User: The target is a gamma-butyrobetaine hydroxylase-like N-terminal domain-containing protein from Alteromonadales.

Target sequence: MALTMISITDAQLHCDSSLVKVCFDDNSNHFISFELLRIYSPMACKVPDGHQQPRLVTDKAFVRVDKMTHLPKGGLTITFDDGHFSGIFEPHYLLKLCQEQDSLWCDYLARFKAAQQWRNNTISAQVLY

Starting minibinder: NKKAKKIRKEFKKLYKEIEKELKNFDASDEKEVKELRKELKNGKKELKKLEKRAKKDDLKALAKHLTRHFQELQVLFEIKLDQEKNEAKRQ

The predicted pose of the binder on its target:
């Protein structure tokens, strides 16, 4: 498949703007935010045992990156200043994140809104009890 | 980039101020609701203007990123308004 042949040719930290610039071997260049990478990191997307969805990531609007490593085998890893290790962003997955940023953000906002509404309903039920 | 750093720093200050206002405003007070809605609308408008005028790709991407952050504030605002409507209906 053509997508399995994609590789990362460069990755740059732009700490002043809280962005990563990622370049791929198809000559595409992308800027993606630290926050989006934190929200959609492979480790953040793992579903805990006994759950149906990953834990919601919140309060990462101003997260910083402590370390970013471009691995010899092609992936990218990030350690964030909240102590979170991303796991490996495989090149195909990272390209998907870069290309689909607007829709992924809309999905995140929908999950954020649903979590706030659930908390409100749960708090109301506890007060009545 | 010093321009990007300044823009992000000023946005963080604005974001924190609006976040505090969202926590404290009286959703039953029509004047407070109207003023905060205007503040959110103006902030989003300024970020969109920055995105359109940015000639460098990193500044354009920064403006998009900041606009996304700002949308969280809009969601929090709408949630608090929805809570007030539900409380008013019970009374």
């Amino acid at each position: 498949m053509a997508l399995t042949m994609i590789s990362i040719t460069d990755a740059q930290l732009h700490c002043d703007s809280s962005l990563v610039k990622v370049c791929f071997d198809d000559n595409s260049n992308h800027f993606i935010s630290f926050e989006l990478l934190r929200i959609y990191s492979p480790m953040a997307c793992k579903v805990p045992d006994g759950h149906q969805q990953p834990r919601l990531v919140t309060d990462k609007a101003f997260v910083r990156v402590d370390k970013m490593t471009h691995l010899p085998k092609g992936g990218l890893t990030i350690t964030f200043d909240d102590g979170h290790f991303s796991g490996i962003f495989e090149p195909h997955y990272l390209l998907k994140l870069c290309q689909e940023q607007d829709s992924l953000w809309c999905d995140y906002l929908a999950r954020f809104k649903a979590a706030q509404q659930w908390r409100n309903n749960t708090i109301s039920a506890q007060v009545l009890y | 980039n010093k321009k990007a750093k300044k823009i992000r720093k000023e946005f963080k200050k604005l974001y924190k101020e609006i976040e505090k206002e969202l926590k404290n405003f009286d959703a039953s007070d029509e004047k407070e609701v109207k003023e905060l809605r205007k503040e959110l609308k103006n902030g989003k408008k300024e970020l969109k203007k920055l995105e359109k005028r940015a000639k460098k790709d990193d500044l354009k991407a920064l403006a998009k990123h900041l606009t996304r952050h700002f949308q969280e504030l809009q969601v929090l605002f709408e949630i608090k308004l929805d809570q007030e409507k539900n409380e008013a209906k019970r009374q």

How does this design sit on the target?

Model: Two of its three helices form the interface. On helix 1, Lys5 and Arg8 meet the target's Asp16 loop, while Phe11, Lys12, Tyr15 and Lys16 surround target Phe62. Helix 3 runs from target Phe31, past Glu35, and along the target helix bearing Trp105 and Phe112.

All structures and outcomes are computed, not measured, with binding changes reflecting how a structure prediction model rates each interface. Each variant is built on and compared with the baseline, the best design so far.

User: What happens with the binder swaps Lys12Trp and Gln71Leu?

Model: They are predicted to weaken binding. On helix 3, leucine cannot keep Gln71's hydrogen bond to target Trp105 and only grazes Leu109. On helix 1, Trp12 reaches target Ala61 as well as Phe62, but binder Tyr15 loses its contact there. Either change could contribute.

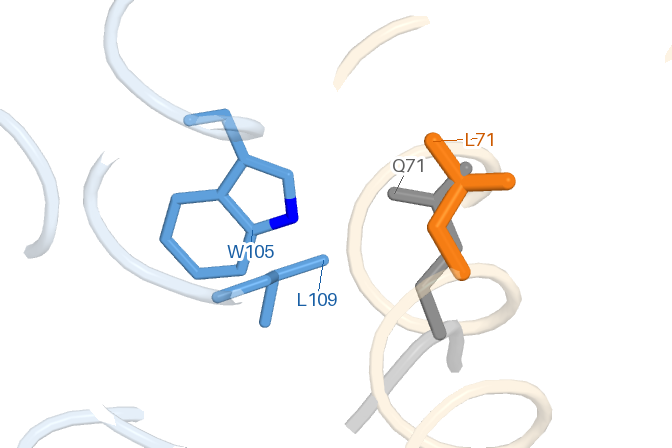
Gln71Leu beside target Trp105 and Leu109, with the old side chain gray, the new one orange and target residues blue. Each close-up shows one of several predicted models, with close polar atoms joined by dashes; the description keeps to bonds found in a majority of the models.

User: And Tyr15Ile, Asp57Met, Leu62Val and His69Leu?

Model: This variant underperforms in silico. Leu69 still touches target Ala61 but lacks histidine's hydrogen bonds to that backbone and to Glu35. The smaller Ile15 leaves target Phe62, Val62 hardly reaches target Ser17, and the binder shifts, perhaps for want of these anchors.

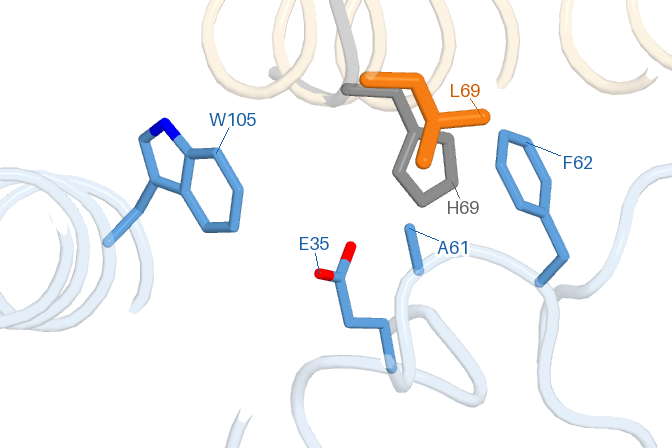
His69Leu with target Glu35, Ala61 and Phe62.

User: What about Asp58Asn, Gln71Lys and Ile79Trp?

Model: The variant is far inferior by the score. Lys71 loses the hydrogen bond to target Trp105. Yet Asn58 stays against target Phe31, and Trp79 gains a bond to the target's Gln116 backbone, so the contacts hardly explain so large a drop.

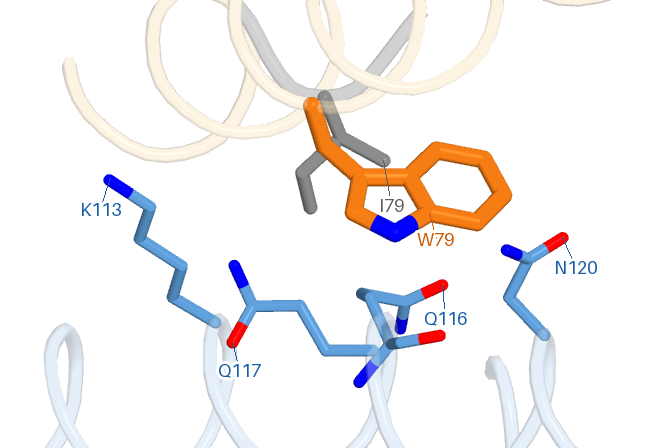
Ile79Trp with target Lys113, Gln116, Gln117 and Asn120.

User: How do Lys5Phe, Lys12Gly, Asp58Pro and Leu76Tyr fare?

Model: They are predicted to weaken binding greatly. Tyr76 loses leucine's contact with target Phe112, and Gly12 has almost nothing to offer target Phe62. Pro58 still meets target Phe31, but proline and glycine both tend to destabilize helices, which may add to the cost.

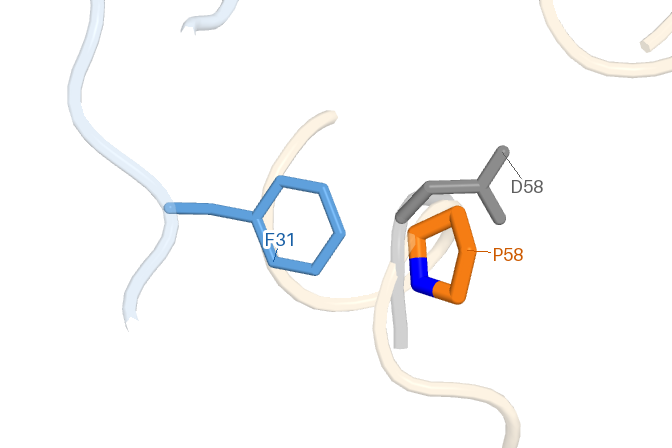
Asp58Pro beside target Phe31.

User: What of Arg8Lys, Phe11Ile, Lys12Val and Val75Tyr?

Model: The set is predicted to be strongly deleterious. No reliable placement of the binder emerges, so the new contacts are unknown. The old residues touch the target's Asp16 loop, Phe62 and Phe112, and disturbing all these patches together may be too much.

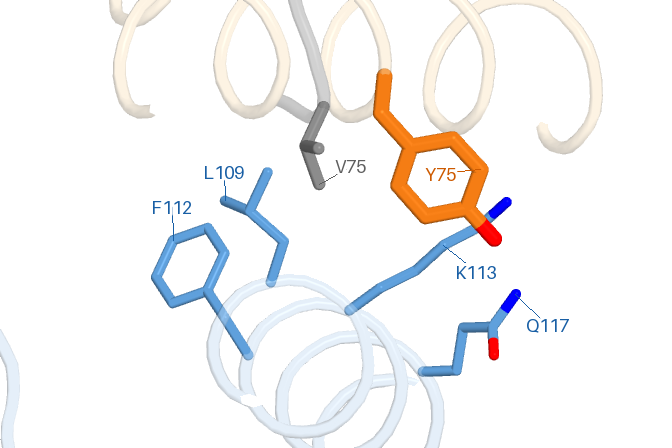
Val75Tyr, overlaid on the baseline's pose, near target Leu109, Phe112 and Lys113.

User: And Lys12Glu, Leu62His, Arg68Asp and His69Glu?

Model: This variant is predicted to bind far more weakly. Midway along helix 3, Asp68 gives up arginine's salt bridge to target Asp102 and hydrogen bond to Gln101. Glu69 puts a negative charge beside target Glu35, where histidine offers a hydrogen bond. This acidic patch probably repels the added acids.

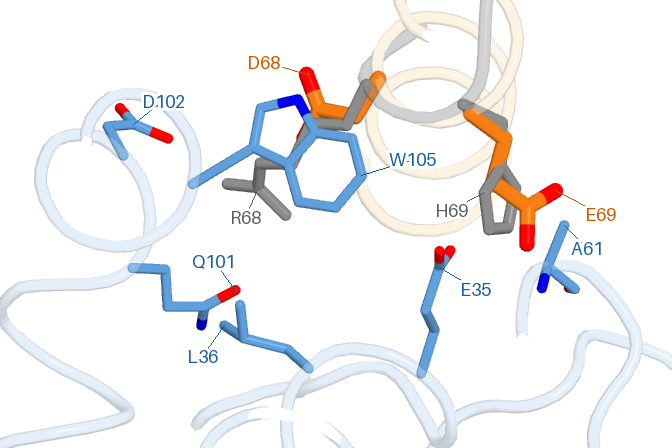
Arg68Asp and His69Glu with target Glu35, Gln101, Asp102 and Trp105.

User: What do Gly43Ala and His65Thr do?

Model: They underperform in silico. His65 rests on target Leu19 and hydrogen-bonds to Ser33, whereas the shorter threonine scarcely reaches either strand residue. Position 43, on helix 2, has no steady contact either way, so Thr65 is the likelier cause, though it is not tested alone.

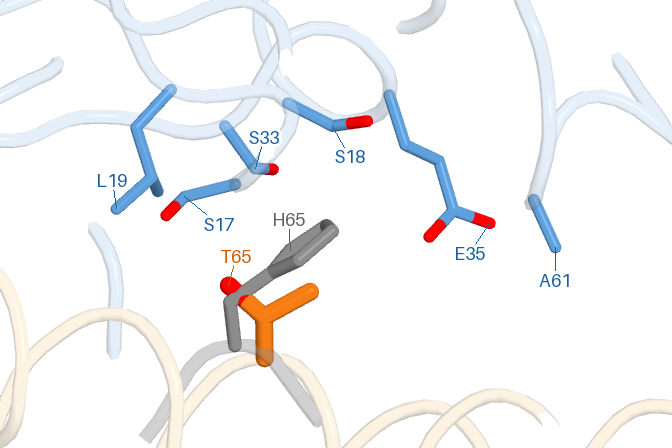
His65Thr with target Leu19, Ser33 and Glu35.

User: How about Asp57Met with Arg68Leu?

Model: The pair is inferior by the score. Met57 settles against target Phe31, and Leu68 keeps contact with target Trp105, but the polar links to target Gln101 and Asp102 disappear. Hydrophobic contact apparently does not compensate.

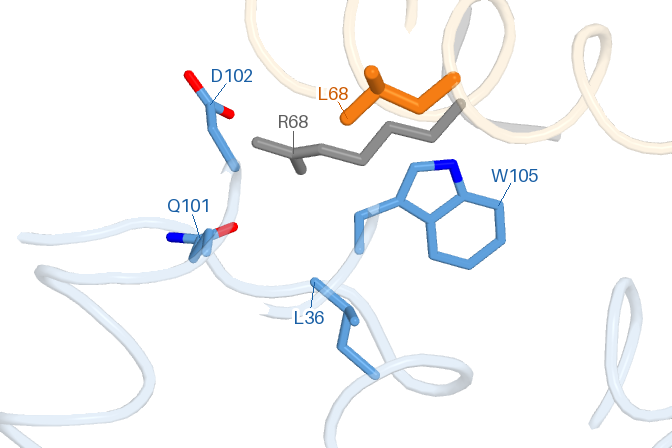
Arg68Leu with target Gln101, Asp102 and Trp105.

User: And Tyr15Val, Glu72Asp, Leu76Asp and Gln83Leu?

Model: They are predicted to weaken binding sharply. The modelled complex is too uncertain for its contacts to be read. Plausible costs include a charge where Leu76 meets target Phe112, a smaller side chain at target Phe62, and the removal of Gln83's hydrogen bond to target Asn120.

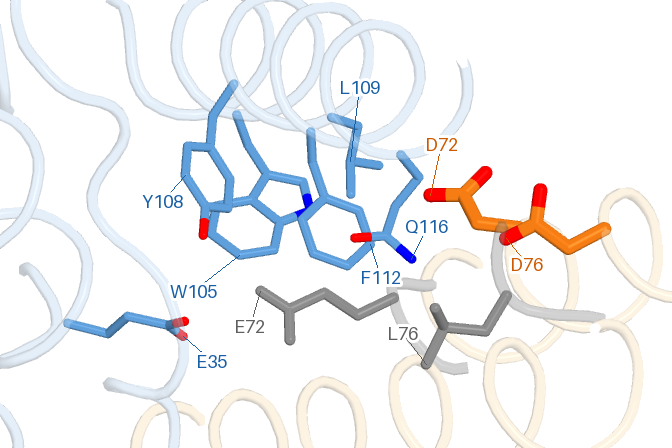
Glu72Asp and Leu76Asp, overlaid on the baseline's pose, near target Glu35, Trp105 and Phe112.

User: What happens with Arg68Gln and Ile79Val?

Model: This variant is predicted to bind more tightly and becomes the baseline. Gln68 stays on target Trp105 and replaces the salt bridge to Asp102 with a hydrogen bond, a link that neither aspartate nor leucine makes. Val79 keeps target Gln116 and trades Lys113 for Gln117. A positive charge at 68 thus seems dispensable, though either swap could supply the gain.

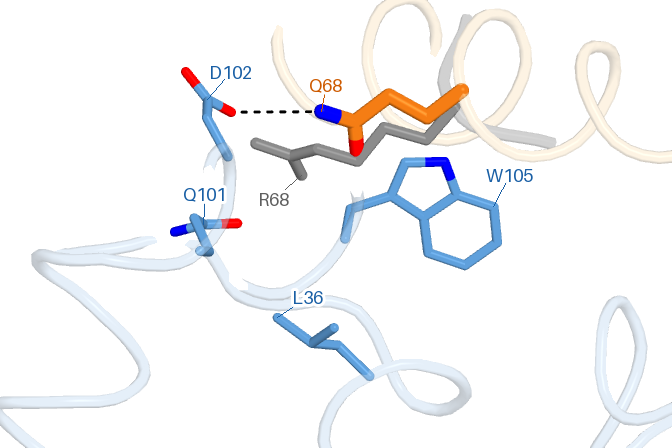
Arg68Gln with target Gln101, Asp102 and Trp105.

User: From there, what do Ala4Trp, Arg8Lys and Gln68Val do?

Model: They underperform by a wide margin in silico. Val68 touches target Trp105 and Leu109 but cannot bond to Asp102, and binder Gln71 loses its bond to target Trp105. On helix 1, Trp4 keeps only target Ser17, while Lys8 still hydrogen-bonds around that loop. The lost polar links on helix 3 may matter more.

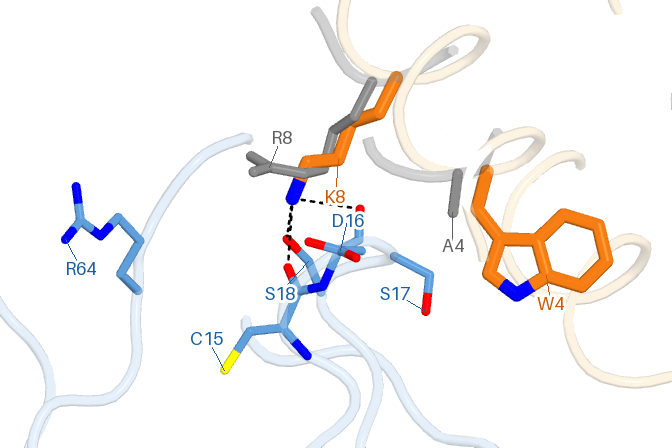
Arg8Lys and Ala4Trp with target Cys15, Asp16, Ser17 and Ser18.

User: What about Arg8Ser, Glu39Leu, Glu72Lys and Leu76Val?

Model: The variant is far inferior by the score. Lys72 forms a salt bridge with target Glu35, replacing a like-charge pairing, but loses the hydrogen bond to target Tyr108. The binder shifts, and its N-terminal end, Ser8 included, comes away from target Asp16. An attractive charge pair does not guarantee a better interface.

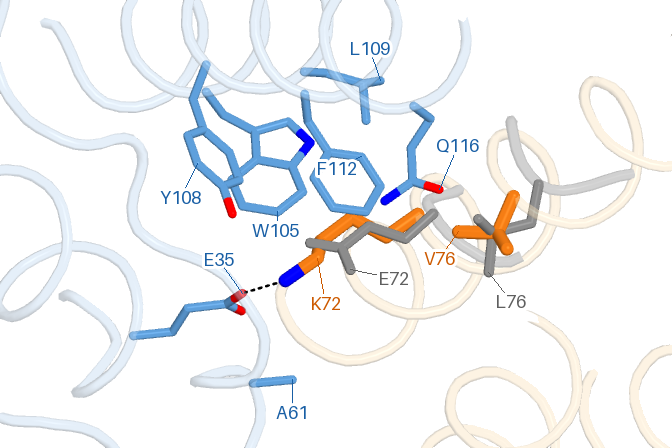
Glu72Lys and Leu76Val with target Glu35, Tyr108, Phe112 and Gln116.

User: And Phe11Ile, Tyr15Met, Glu72Arg and Glu87Leu?

Model: These are predicted to be deleterious. Arg72 also pairs with target Glu35, and again the binder moves and loses contacts at target Asp16. Ile11 and Met15 miss target Phe62, suggesting that aromatic rings suit it better. Leu87 only brushes target Ser124.

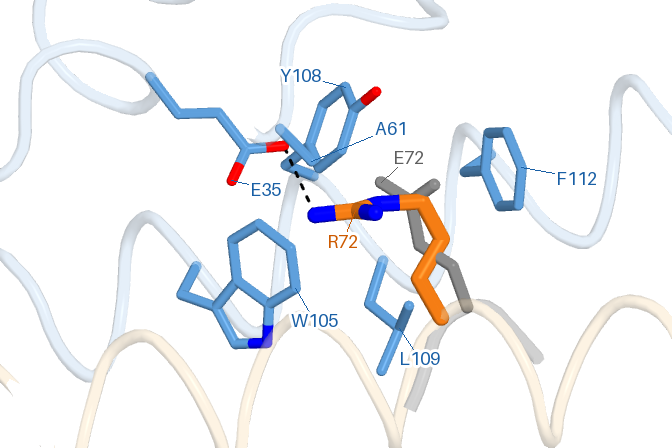
Glu72Arg with target Glu35, Trp105, Tyr108 and Phe112.

User: How do Ala4Gly and Glu72Trp fare?

Model: This variant is predicted to bind much more weakly. Gly4 loses alanine's contacts with target Asp16 and Ser17. Trp72 lies against target Leu109 and Phe112 but leaves Trp105 and Tyr108, and binder Gln68 loses its bond to target Asp102. Excess bulk at 72 or a looser helix 1 could be responsible.

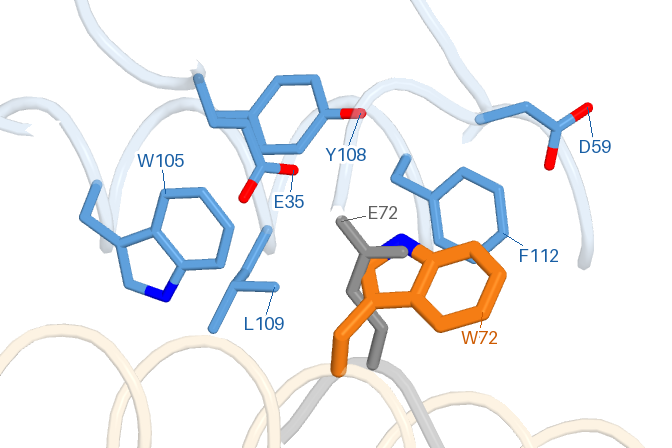
Glu72Trp with target Trp105, Tyr108, Leu109 and Phe112.

User: What of Asn24Lys, Asp58Glu and Leu76Val?

Model: The variant outperforms the baseline in silico, and all three swaps carry forward. One carbon longer than aspartate, Glu58 keeps target Phe31 and adds hydrogen bonds to His14 and Ser17. Val76 retains leucine's partners, target Phe112 and Gln116, and Lys24 lies off the interface. The extra reach at 58 is a plausible explanation, though not an isolated one.

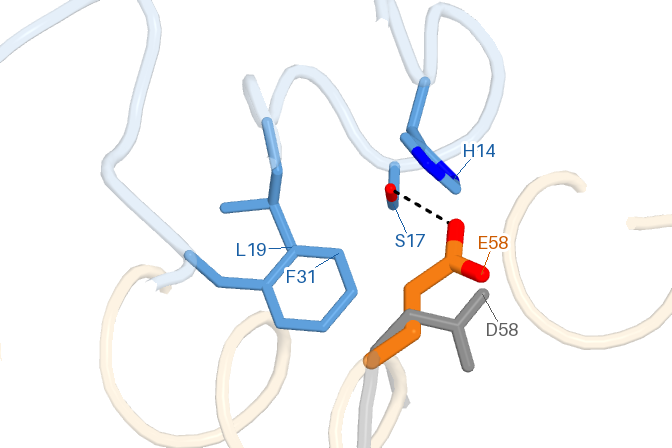
Asp58Glu with target His14, Ser17 and Phe31.

User: And Lys5Arg, Arg8Ser and Asp57Glu?

Model: Together they are predicted to be neutral, so the baseline stays. Arg5 adds a salt bridge to target Asp16. Ser8 exchanges arginine's contacts with target Ser17 and Ser18 for a bond to the Asp16 backbone, and Glu57 remains on target Phe31. Gains and losses may cancel.

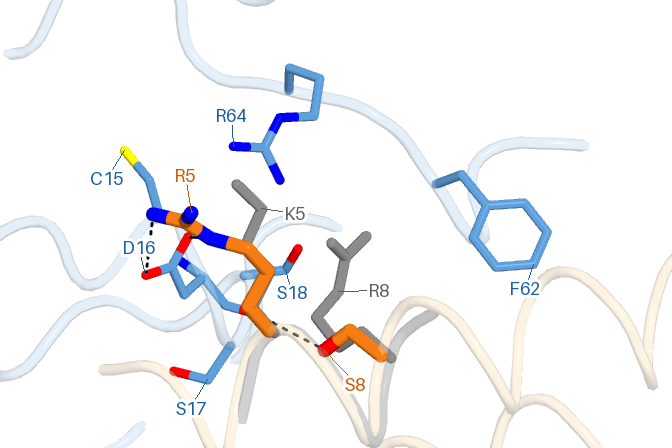
Arg8Ser and Lys5Arg with target Asp16, Ser17 and Ser18.

User: What do Lys5Arg, Glu32Gln, His69Asn and Glu72Val do?

Model: They are predicted to strengthen binding and are all kept. Val72 rests on target Trp105 and Phe112 without placing an acid beside target Glu35, which now hydrogen-bonds to both binder His65 and Asn69. Arg5 again pairs with target Asp16, while Gln32 has no steady contact. Relieving repulsion with a compact side chain may help, but the swaps' effects cannot be separated.

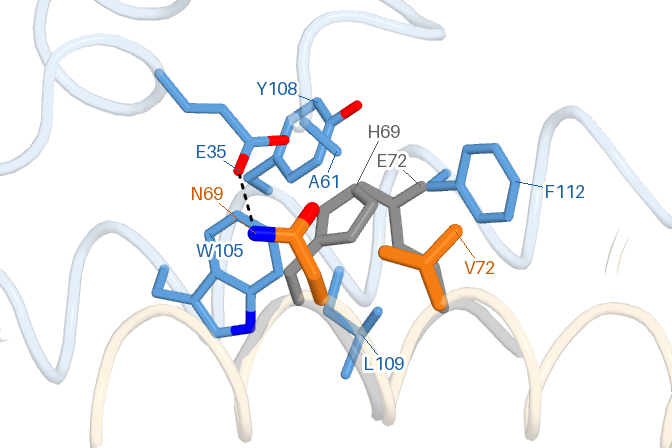
Glu72Val and His69Asn with target Glu35, Ala61, Trp105 and Phe112.

User: Which design is best overall?

Model: That last variant, which is far superior to the start by the score and has a confidently predicted interface. It carries Lys5Arg, Asn24Lys, Glu32Gln, Asp58Glu, Arg68Gln, His69Asn, Glu72Val, Leu76Val and Ile79Val.

Final sequence: NKKARKIRKEFKKLYKEIEKELKKFDASDEKQVKELRKELKNGKKELKKLEKRAKKDELKALAKHLTQNFQVLQVVFEVKLDQEKNEAKRQ

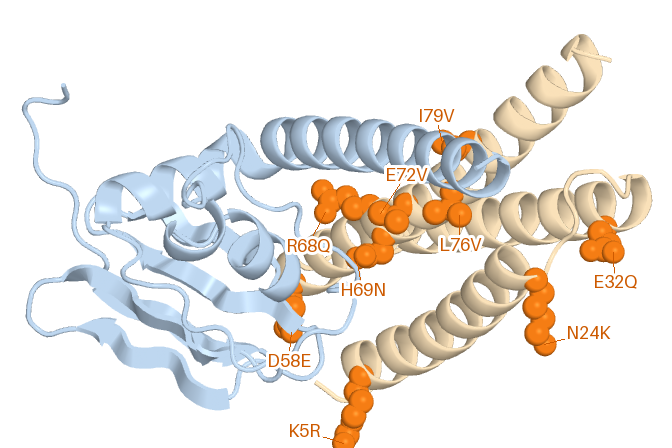
The whole final complex, with the target pale blue, the binder pale orange and side chains that differ from the start as orange spheres.

User: What does this target want from a binder?

Model: On helix 1, the predictions favor alanine at 4 and a positive side chain at 5 for the target's Asp16 loop, with aromatics at 11 and 15 around target Phe62.

On helix 3, they favor polar groups first: glutamate at 58 reaching target His14 and Ser17, and hydrogen-bond donors at 65 and 69 for target Glu35. Glutamines at 68 and 71 suit target Trp105, though in the final model it is binder Lys64 that engages target Asp102. Compact hydrophobic side chains follow, with valines at 72, 75, 76 and 79 lining the target helix around Phe112, and Gln83 bonds to target Asn120.

The predictions disfavor variants with acidic or purely hydrophobic residues at 68 or 69, large or positive residues at 72, tyrosine or aspartate at 76, and glycine or proline in the contacting helices. Because every variant combines swaps, these preferences remain inferences.